The target is a type II toxin-antitoxin system RelE/ParE family toxin from Sphingomonadaceae.

Target sequence: MSSAWTLEFTPRARKQLRKLNPQVSERIVRTLRRDMDAGINPRDTWDPLVGQLTGLWKYRIGDYRAIACVEDDRIVVVVIDVDHRSKVYR

Starting binder sequence: QEEEENFTPEEARQARIYRRNIKRMLRNSGVTVPIRLKSLESYEELFWLVLEKIAAGDTKNLRADVEAFIAQQ

The predicted pose of the binder on its target:
Amino acid sequence: MSSAWTLEFTPRARKQLRKLNPQVSERIVRTLRRDMDAGINPRDTWDPLVGQLTGLWKYRIGDYRAIACVEDDRIVVVVIDVDHRSKVYR
Amino acid sequence: QEEEENFTPEEARQARIYRRNIKRMLRNSGVTVPIRLKSLESYEELFWLVLEKIAAGDTKNLRADVEAFIAQQ
């Protein structure tokens, strides 16, 4: 039985998704949900940011990148940004 | 008396997450500032202000930038 991680989107992230082509938005959301539905801990598939941005996580979906906060004690991933990967946070 | 929470339950959770992460980014940059804002949108705006300043290496005046933002809320 896999653990059920919850995926949330902030107002910013929801707005970003609504501006994208619907097929792209659906692919992004489906990709992010796939690992969580399988019970995979997000810390095993998302990449951590480092340095002063430690505590945040990123995930690449094609030409797009998601940034999130991971809340282990509440079993939730809060997506705070979804954007084209022109800028890379380290 | 002024309501201490003008948030739906989801907004309150996300505001607390933003507040915690703002404080973490600031602490990792050597900055401590009291943070209390009245809307999720304000917490989100401050979070991104801090994140972008850090990502750009523009942290010389980080405390002052944060204090100026808060003063305008």
């Amino acid at each position: 039985m896999s653990s059920a991680w919850t995926l949330e989107f902030t107002p910013r992230a929801r707005k970003q998704l609504r501006k994208l082509n619907p097929q792209v938005s659906e692919r992004i959301v489906r990709t992010l949900r796939r690992d969580m539905d399988a019970g995979i801990n997000p810390r095993d598939t998302w990449d951590p940011l480092v340095g002063q941005l430690t505590g945040l996580w990123k995930y690449r979906i094609g030409d797009y990148r998601a940034i999130a906060c991971v809340e282990d004690d509440r079993i939730v991933v809060v997506v705070i940004d979804v954007d084209h990967r022109s800028k890379v946070y380290r | 008396q002024e309501e201490e929470e003008n948030f739906t339950p989801e907004e309150a959770r996300q505001a607390r997450i933003y507040r915690r992460n703002i404080k973490r980014m600031l602490r990792n940059s050597g900055v401590t500032v009291p943070i209390r804002l009245k809307s999720l949108e304000s917490y989100e705006e401050l979070f991104w202000l801090v994140l972008e300043k850090i990502a750009a290496g523009d942290t010389k005046n980080l405390r002052a930038d944060v204090e100026a933002f808060i003063a305008q809320q």

Every structure here is a computed model, and every effect is read from how a structure predictor judges the interface, not from a measurement.

## Arg13 to Trp, Ser29 to Thr, Leu51 to Gly

The first mutant carries three mutations in the binder: Arg13 to Trp and Ser29 to Thr, both in helix 1, and Leu51 to Gly in helix 2. It ranks worse than the template, which stays as it is. In the template, Arg13 forms a salt bridge with the target's Glu8, Ser29 lies at the edge of contact with Gln52, and Leu51 packs against Leu53. The mutant's model is too uncertain to read new contacts from. Tryptophan cannot replace arginine's charge and glycine has no side chain to pack, so either loss may contribute, but the three mutations cannot be separated.

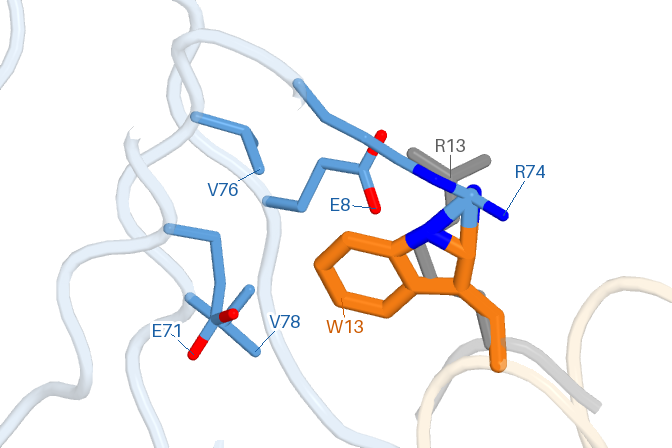
Arg13 to Trp in close-up, with the old side chain in gray, the new one in orange and target residues including Glu8, Glu71 and Arg74 in blue. In every panel, a dashed line is a polar contact in that particular model; the text goes by what most predictions agree on, which may be fewer bonds.

## Gln14 to Phe

Next comes a single mutation near the start of helix 1, Gln14 to Phe. This mutant outperforms the template in silico and becomes the new template. Gln14 hydrogen-bonds to the target's Glu8 and packs on Thr10. Phe14 gives up that hydrogen bond, keeps Thr10 and adds Pro11. Around it, Asn21 picks up Cys69, while Ile17 loses Cys69 and Tyr18 loses Ile80. Glu10 also no longer sits close to the like-charged Glu8. A plausible reading is that a large aromatic ring suits the Thr10 and Pro11 surface better than a polar amide does.

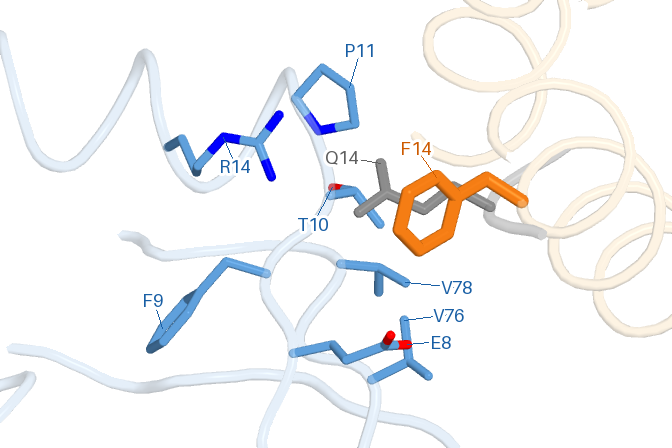
Gln14 to Phe in close-up, beside the target's Glu8, Thr10 and Pro11.

## Asn28 to Arg

Now, on the Phe14 template, Asn28 near the end of helix 1 becomes Arg. Predicted binding is essentially unchanged, and the template stays. Asn28 packs on the target's Gln52; Arg28 keeps that contact and reaches Thr54 as well. The longer side chain finds more surface, but both neighbors are uncharged, which may be why the added positive charge brings no clear predicted gain.

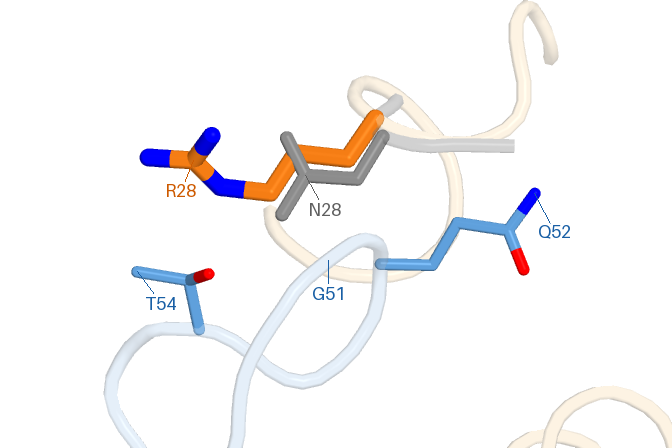
Asn28 to Arg in close-up, with the target's Gly51, Gln52 and Thr54.

## Ser29 to Asn

One residue along, Ser29 becomes Asn. The predicted effect is strongly negative, so the template is kept. The contacts alone would suggest the opposite. Ser29 hardly meets the target's Gln52, whereas Asn29 both packs on it and hydrogen-bonds to it, and Leu51 and Ala55 each gain packing on Tyr89. Nothing in this list explains the large drop. It is a useful warning that more contacts do not guarantee a better prediction.

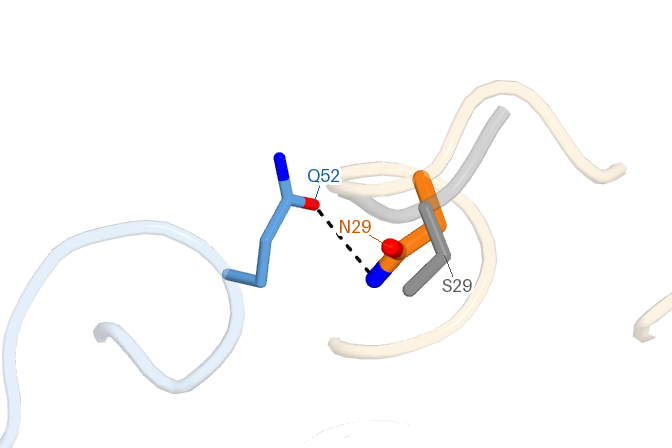
Ser29 to Asn in close-up, next to the target's Gln52.

## Ile54 to Gln

In helix 2, Ile54 becomes Gln. This mutant ranks worse, and the template carries on unchanged. Both side chains pack on the target's Gln52 and Leu53, and Ala55 even gains a contact with Tyr89. What differs is the chemistry: isoleucine is greasy and glutamine is polar. The likely cost is placing a polar group against Leu53, where a nonpolar side chain is the better match.

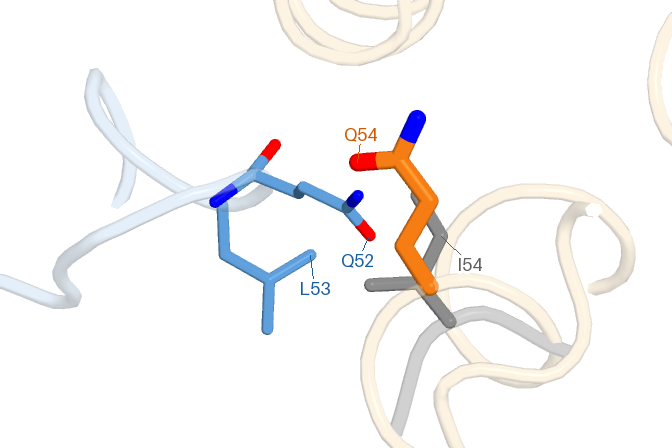
Ile54 to Gln in close-up, with the target's Gln52 and Leu53.

## Tyr18 to Thr

Back in helix 1, Tyr18 becomes Thr. The mutant performs about as well as the template in silico, so nothing is carried forward. Tyr18 packs on the target's Thr10, and the much smaller Thr18 makes no lasting contact. Elsewhere, Met25 gains packing on Leu56, Glu44 gains a hydrogen bond to Thr10, and Glu52 gains a salt bridge with Lys87. Those gains may offset the lost ring, which would mean that tyrosine's bulk is not essential here.

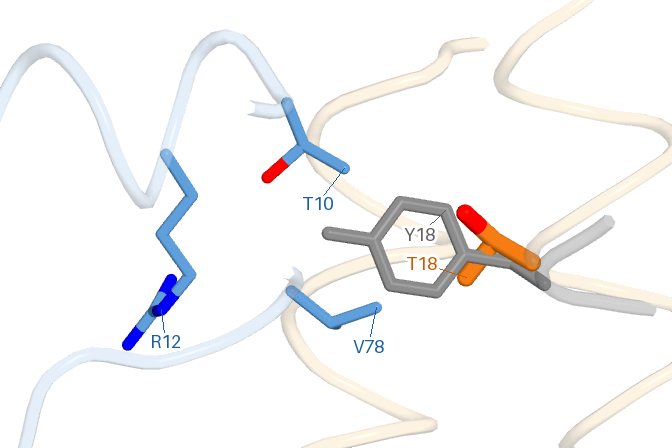
Tyr18 to Thr in close-up, near the target's Thr10, Arg12 and Val78.

## Phe14 to Thr

This mutant returns to position 14, changing the template's Phe to Thr. Binding is predicted to diminish, and Phe14 stays. The phenylalanine packs on the target's Thr10 and Pro11; threonine holds only Thr10. Ala55 gains Tyr89 at the other end of the interface, but that does not rescue the ranking. Together with the earlier Gln14 result, this supports the inference that a large nonpolar ring is favored here over smaller or more polar side chains.

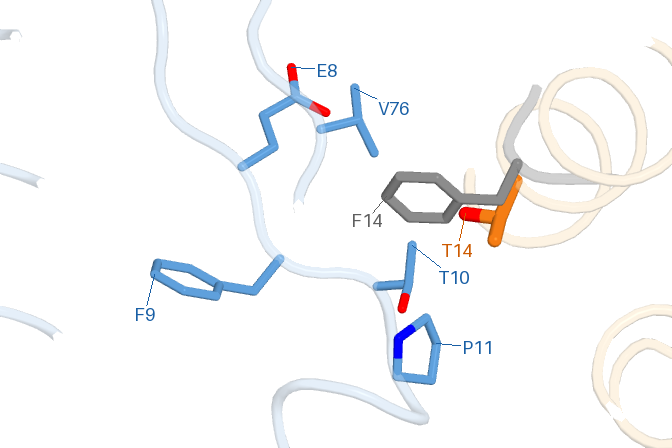
Phe14 to Thr in close-up, with the target's Thr10 and Pro11 among the residues drawn.

## Glu44 to Asp

In helix 2, Glu44 becomes Asp, which keeps the negative charge on a shorter side chain. Predicted binding is about the same, and the template is retained. Glu44 packs on the target's Arg12 and hydrogen-bonds to its backbone. Asp44 still packs there, trading the backbone hydrogen bond for a salt bridge with the same arginine. Ile17 gains Cys69 and Ser29 gains a hydrogen bond to Gln52, while Trp48 loses Asp81. Either acid can pair with a positively charged arginine, which probably explains the tie.

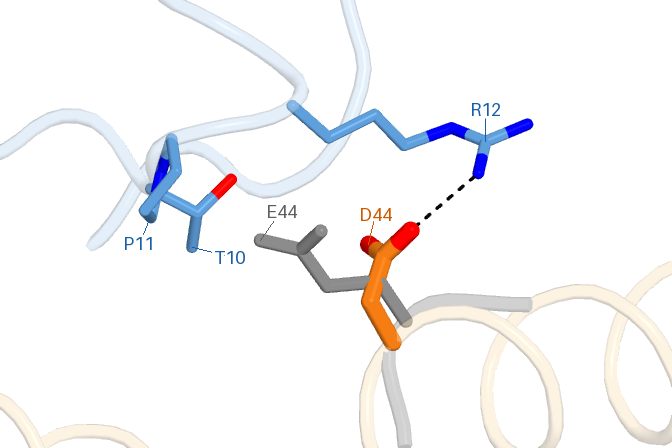
Glu44 to Asp in close-up, facing the target's Thr10, Pro11 and Arg12.

## Asn21 to Asp

In the middle of helix 1, Asn21 becomes Asp: almost the same size, but now negatively charged. The mutant ranks far worse, and the template stands. Asn21 packs on the target's Cys69; Asp21 packs on Leu56 instead, and Ala55 gains Tyr89. The contact count hardly suffers, so the charge itself is the likely problem: a carboxylate is poorly matched to a nonpolar neighbor such as Leu56.

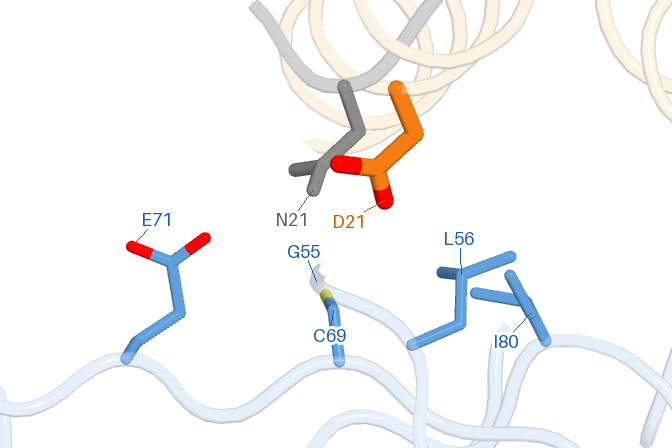
Asn21 to Asp in close-up, with the target's Leu56, Cys69 and Glu71 among the residues drawn.

## Glu10 to Arg

Near the start of helix 1, Glu10 becomes Arg, a full reversal of charge. Even so, predicted binding does not noticeably change, and the mutation is not adopted. In this template Glu10 only grazes the target's Arg14, and Arg10 makes no lasting contact at all. With so little interaction to lose, the charge at this position seems to carry little weight.

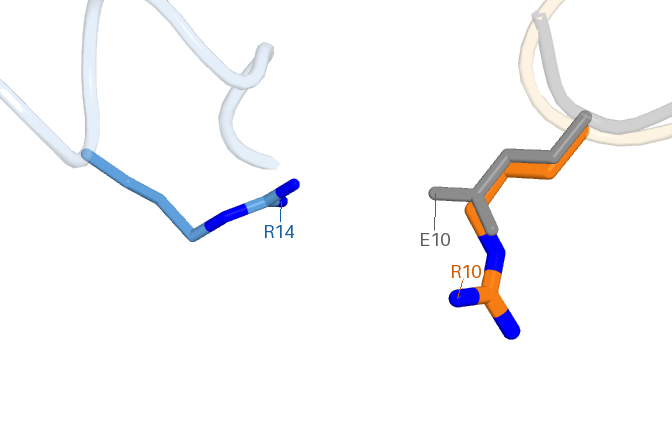
Glu10 to Arg in close-up, with the target's Arg14.

## Trp48 to Ser

In helix 2, the large Trp48 becomes the small, polar Ser. This mutation is predicted to boost binding, and the mutant becomes the new template, now carrying Phe14 and Ser48. Trp48 packs on the target's Arg12 and Asp81; Ser48 replaces that with a hydrogen bond to Arg12. Nearby, Arg13 gains a salt bridge with Glu71 and packing on Arg74, and Tyr18 gains a hydrogen bond to the backbone of Ile80. Asn21 loses Cys69. A big aromatic ring is probably a poor fit between two charged residues, and a smaller side chain may suit the spot better.

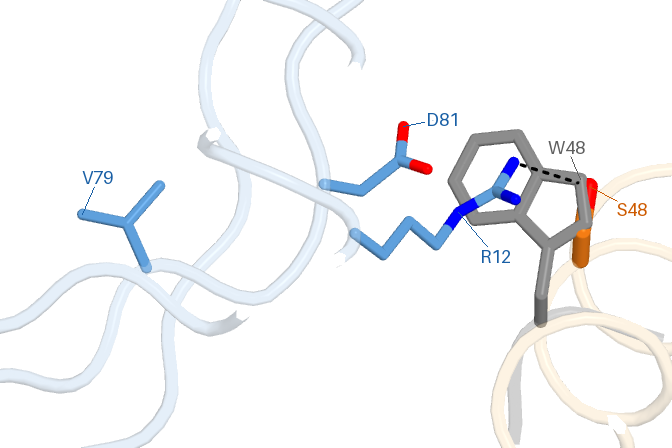
Trp48 to Ser in close-up, with the target's Arg12, Val79 and Asp81.

## Ser29 to Asn, on the Ser48 template

The Ser29 to Asn mutation is now made again, in the new background. Once more it substantially underperforms the template in silico, and Ser29 remains. Serine packs on the target's Gln52; asparagine packs there too and adds a hydrogen bond. As before, the visible contacts do not account for the loss. What the repeat does show is that the penalty persists after the change at position 48.

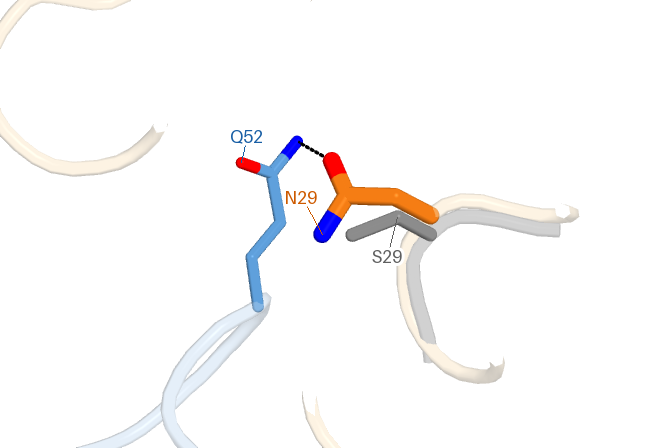
Ser29 to Asn in close-up on the later template, with the target's Gln52.

## Asn28 to Lys, Phe47 to Met, Thr59 to Arg

Three mutations arrive together: Asn28 to Lys in helix 1, Phe47 to Met in helix 2, and Thr59 to Arg in a loop. The predicted effect is strongly negative, and the template holds. Lys28 keeps the target's Gln52 and adds Thr54. Arg59 packs on and hydrogen-bonds to Gln52, which Thr59 hardly meets, and Arg24 gains a hydrogen bond to the backbone of Thr54. On the other side of the ledger, Met47 keeps Ile80 but loses Leu56, Leu51 loses Leu53, and Tyr18 loses its hydrogen bond to the backbone of Ile80. The lost nonpolar packing may matter, though no single mutation can be blamed.

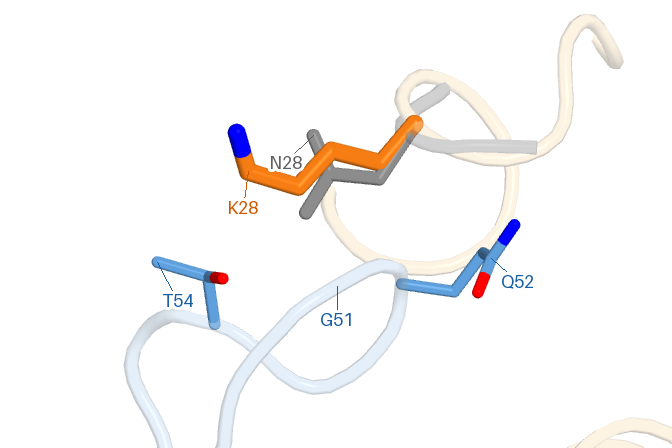
Asn28 to Lys in close-up, with the target's Gly51, Gln52 and Thr54.

## Asn21 to Asp, Ser48 to Met, Gln72 to Glu

Another triple mutant combines Asn21 to Asp in helix 1, Ser48 to Met in helix 2, and Gln72 to Glu in helix 3. It ranks far worse, so the template is unchanged. Residue 21 packs on the target's Leu56 before and after. Met48 packs on Arg12 and Asp81 in place of serine's hydrogen bond to Arg12, and residue 72 makes no lasting contact in either form. Arg13 loses its salt bridge with Glu71, and Ile17 loses its packing there. The result agrees with the earlier penalty for a negative charge at position 21, but the shares of the three mutations remain unknown.

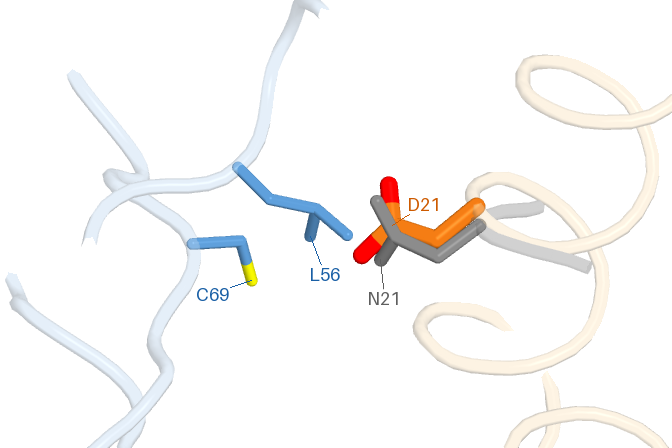
Asn21 to Asp in close-up, with the target's Leu56 and Cys69.

## Leu51 to Phe

In helix 2, Leu51 becomes Phe. Predicted binding stays level, and leucine is kept. Leu51 packs on the target's Leu53, Ile67 and Tyr89. Phe51 holds Leu53 and Ile67, and exchanges Tyr89 for Leu49 and Leu56. One nonpolar side chain replaces another on a largely nonpolar patch, which may be why the ranking barely moves.

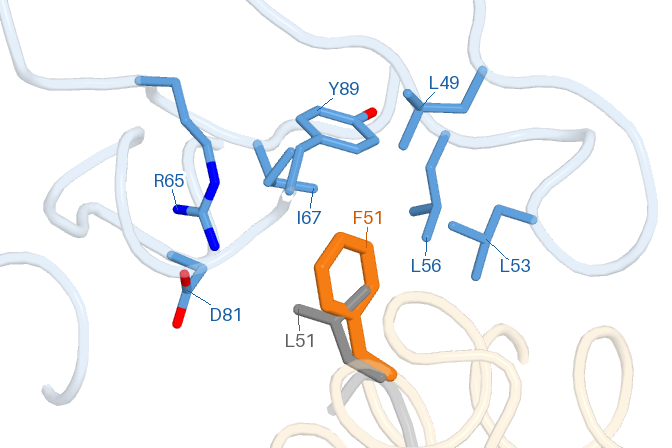
Leu51 to Phe in close-up, surrounded by target residues including Leu49, Leu53, Leu56 and Ile67.

## Tyr18 to Glu, Asn28 to Arg, Ser48 to Ala

This mutant combines Tyr18 to Glu and Asn28 to Arg in helix 1 with Ser48 to Ala in helix 2. It ranks better, and all three mutations enter the template. The contact list looks thinner, not richer. Tyr18 packs on the target's Thr10 and Ile80 and hydrogen-bonds to Thr10 and to the backbone of Ile80; Glu18 merely brushes both residues. Ala48 loses serine's hydrogen bond to Arg12, and Arg13 loses its salt bridge with Glu71. Only Arg28 adds something, reaching Thr54 while keeping Gln52. These contacts do not explain the improvement, and the credit cannot be divided.

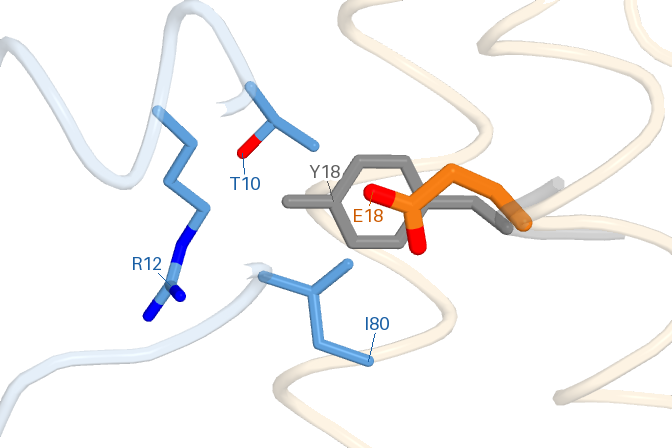
Tyr18 to Glu in close-up, with the target's Thr10, Arg12 and Ile80.

## Leu51 to Tyr

On this newest template, Leu51 becomes Tyr. Binding is predicted to be about equal, so Leu51 stays. Leucine packs on the target's Leu53, Ile67 and Asp81; tyrosine keeps the first two and trades Asp81 for Leu49 and Leu56. As with phenylalanine, the ring covers more of the nonpolar patch without a clear predicted benefit. Leucine may already satisfy it.

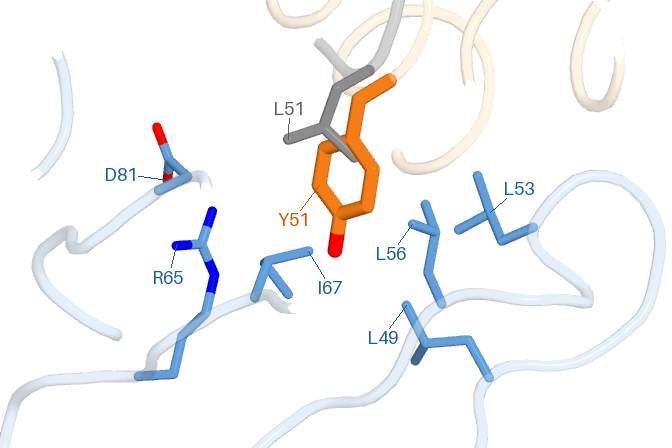
Leu51 to Tyr in close-up, with target residues including Leu49, Leu53, Leu56 and Ile67.

## The best design

The overall best is therefore the template that entered that last comparison. It differs from the start by Phe14, Glu18, Arg28 and Ala48, and it is predicted to be far better than the starting design, with a confidently modelled interface.

Final binder sequence: QEEEENFTPEEARFARIERRNIKRMLRRSGVTVPIRLKSLESYEELFALVLEKIAAGDTKNLRADVEAFIAQQ

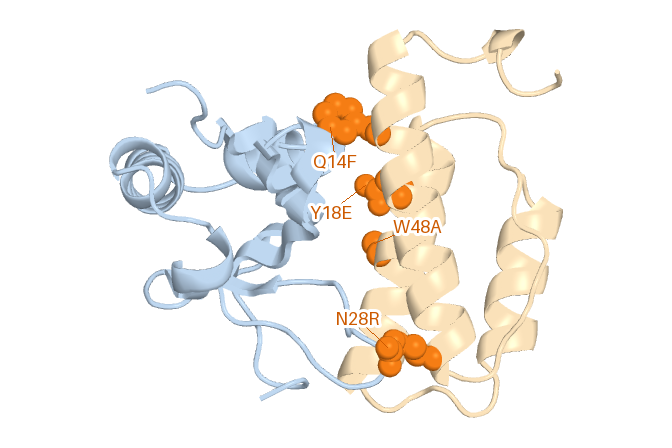
The whole final complex, with the target in pale blue, the binder in pale orange and the side chains that differ from the start as orange spheres.

## What this target wants from a binder

The predictions favor two helices that combine nonpolar packing with a few well-placed charges. The clearest position is 14, where Phe against the target's Thr10 and Pro11 outranks both Gln and Thr. In helix 2, position 54 favors a nonpolar side chain against Leu53. Position 51 accepts Leu, Phe or Tyr over the Leu53 and Ile67 patch; Gly there was seen only in a losing combination. Phe47 packs on Leu56 and Ile80, and its change to Met is likewise untested alone.

For charge, the final model pairs the binder's Arg13 with Glu8 and its Arg20 with Glu71, sensible pairings that no single mutation here tests. Position 44 does equally well with either acid beside Arg12. Position 10 tolerates a charge reversal.

Position 48 is predicted to prefer Ser to Trp beside Arg12 and Asp81, and Ala is at least compatible with a better design. Position 18 does not need its tyrosine, and Arg at 28 is neutral alone, though Glu18 and Arg28 both belong to a winning combination.

The things to avoid are a negative charge at position 21, near Leu56, and Asn at position 29, which is heavily penalized in two backgrounds for reasons the contacts do not reveal. The broader lesson is to match the character of each patch before counting contacts.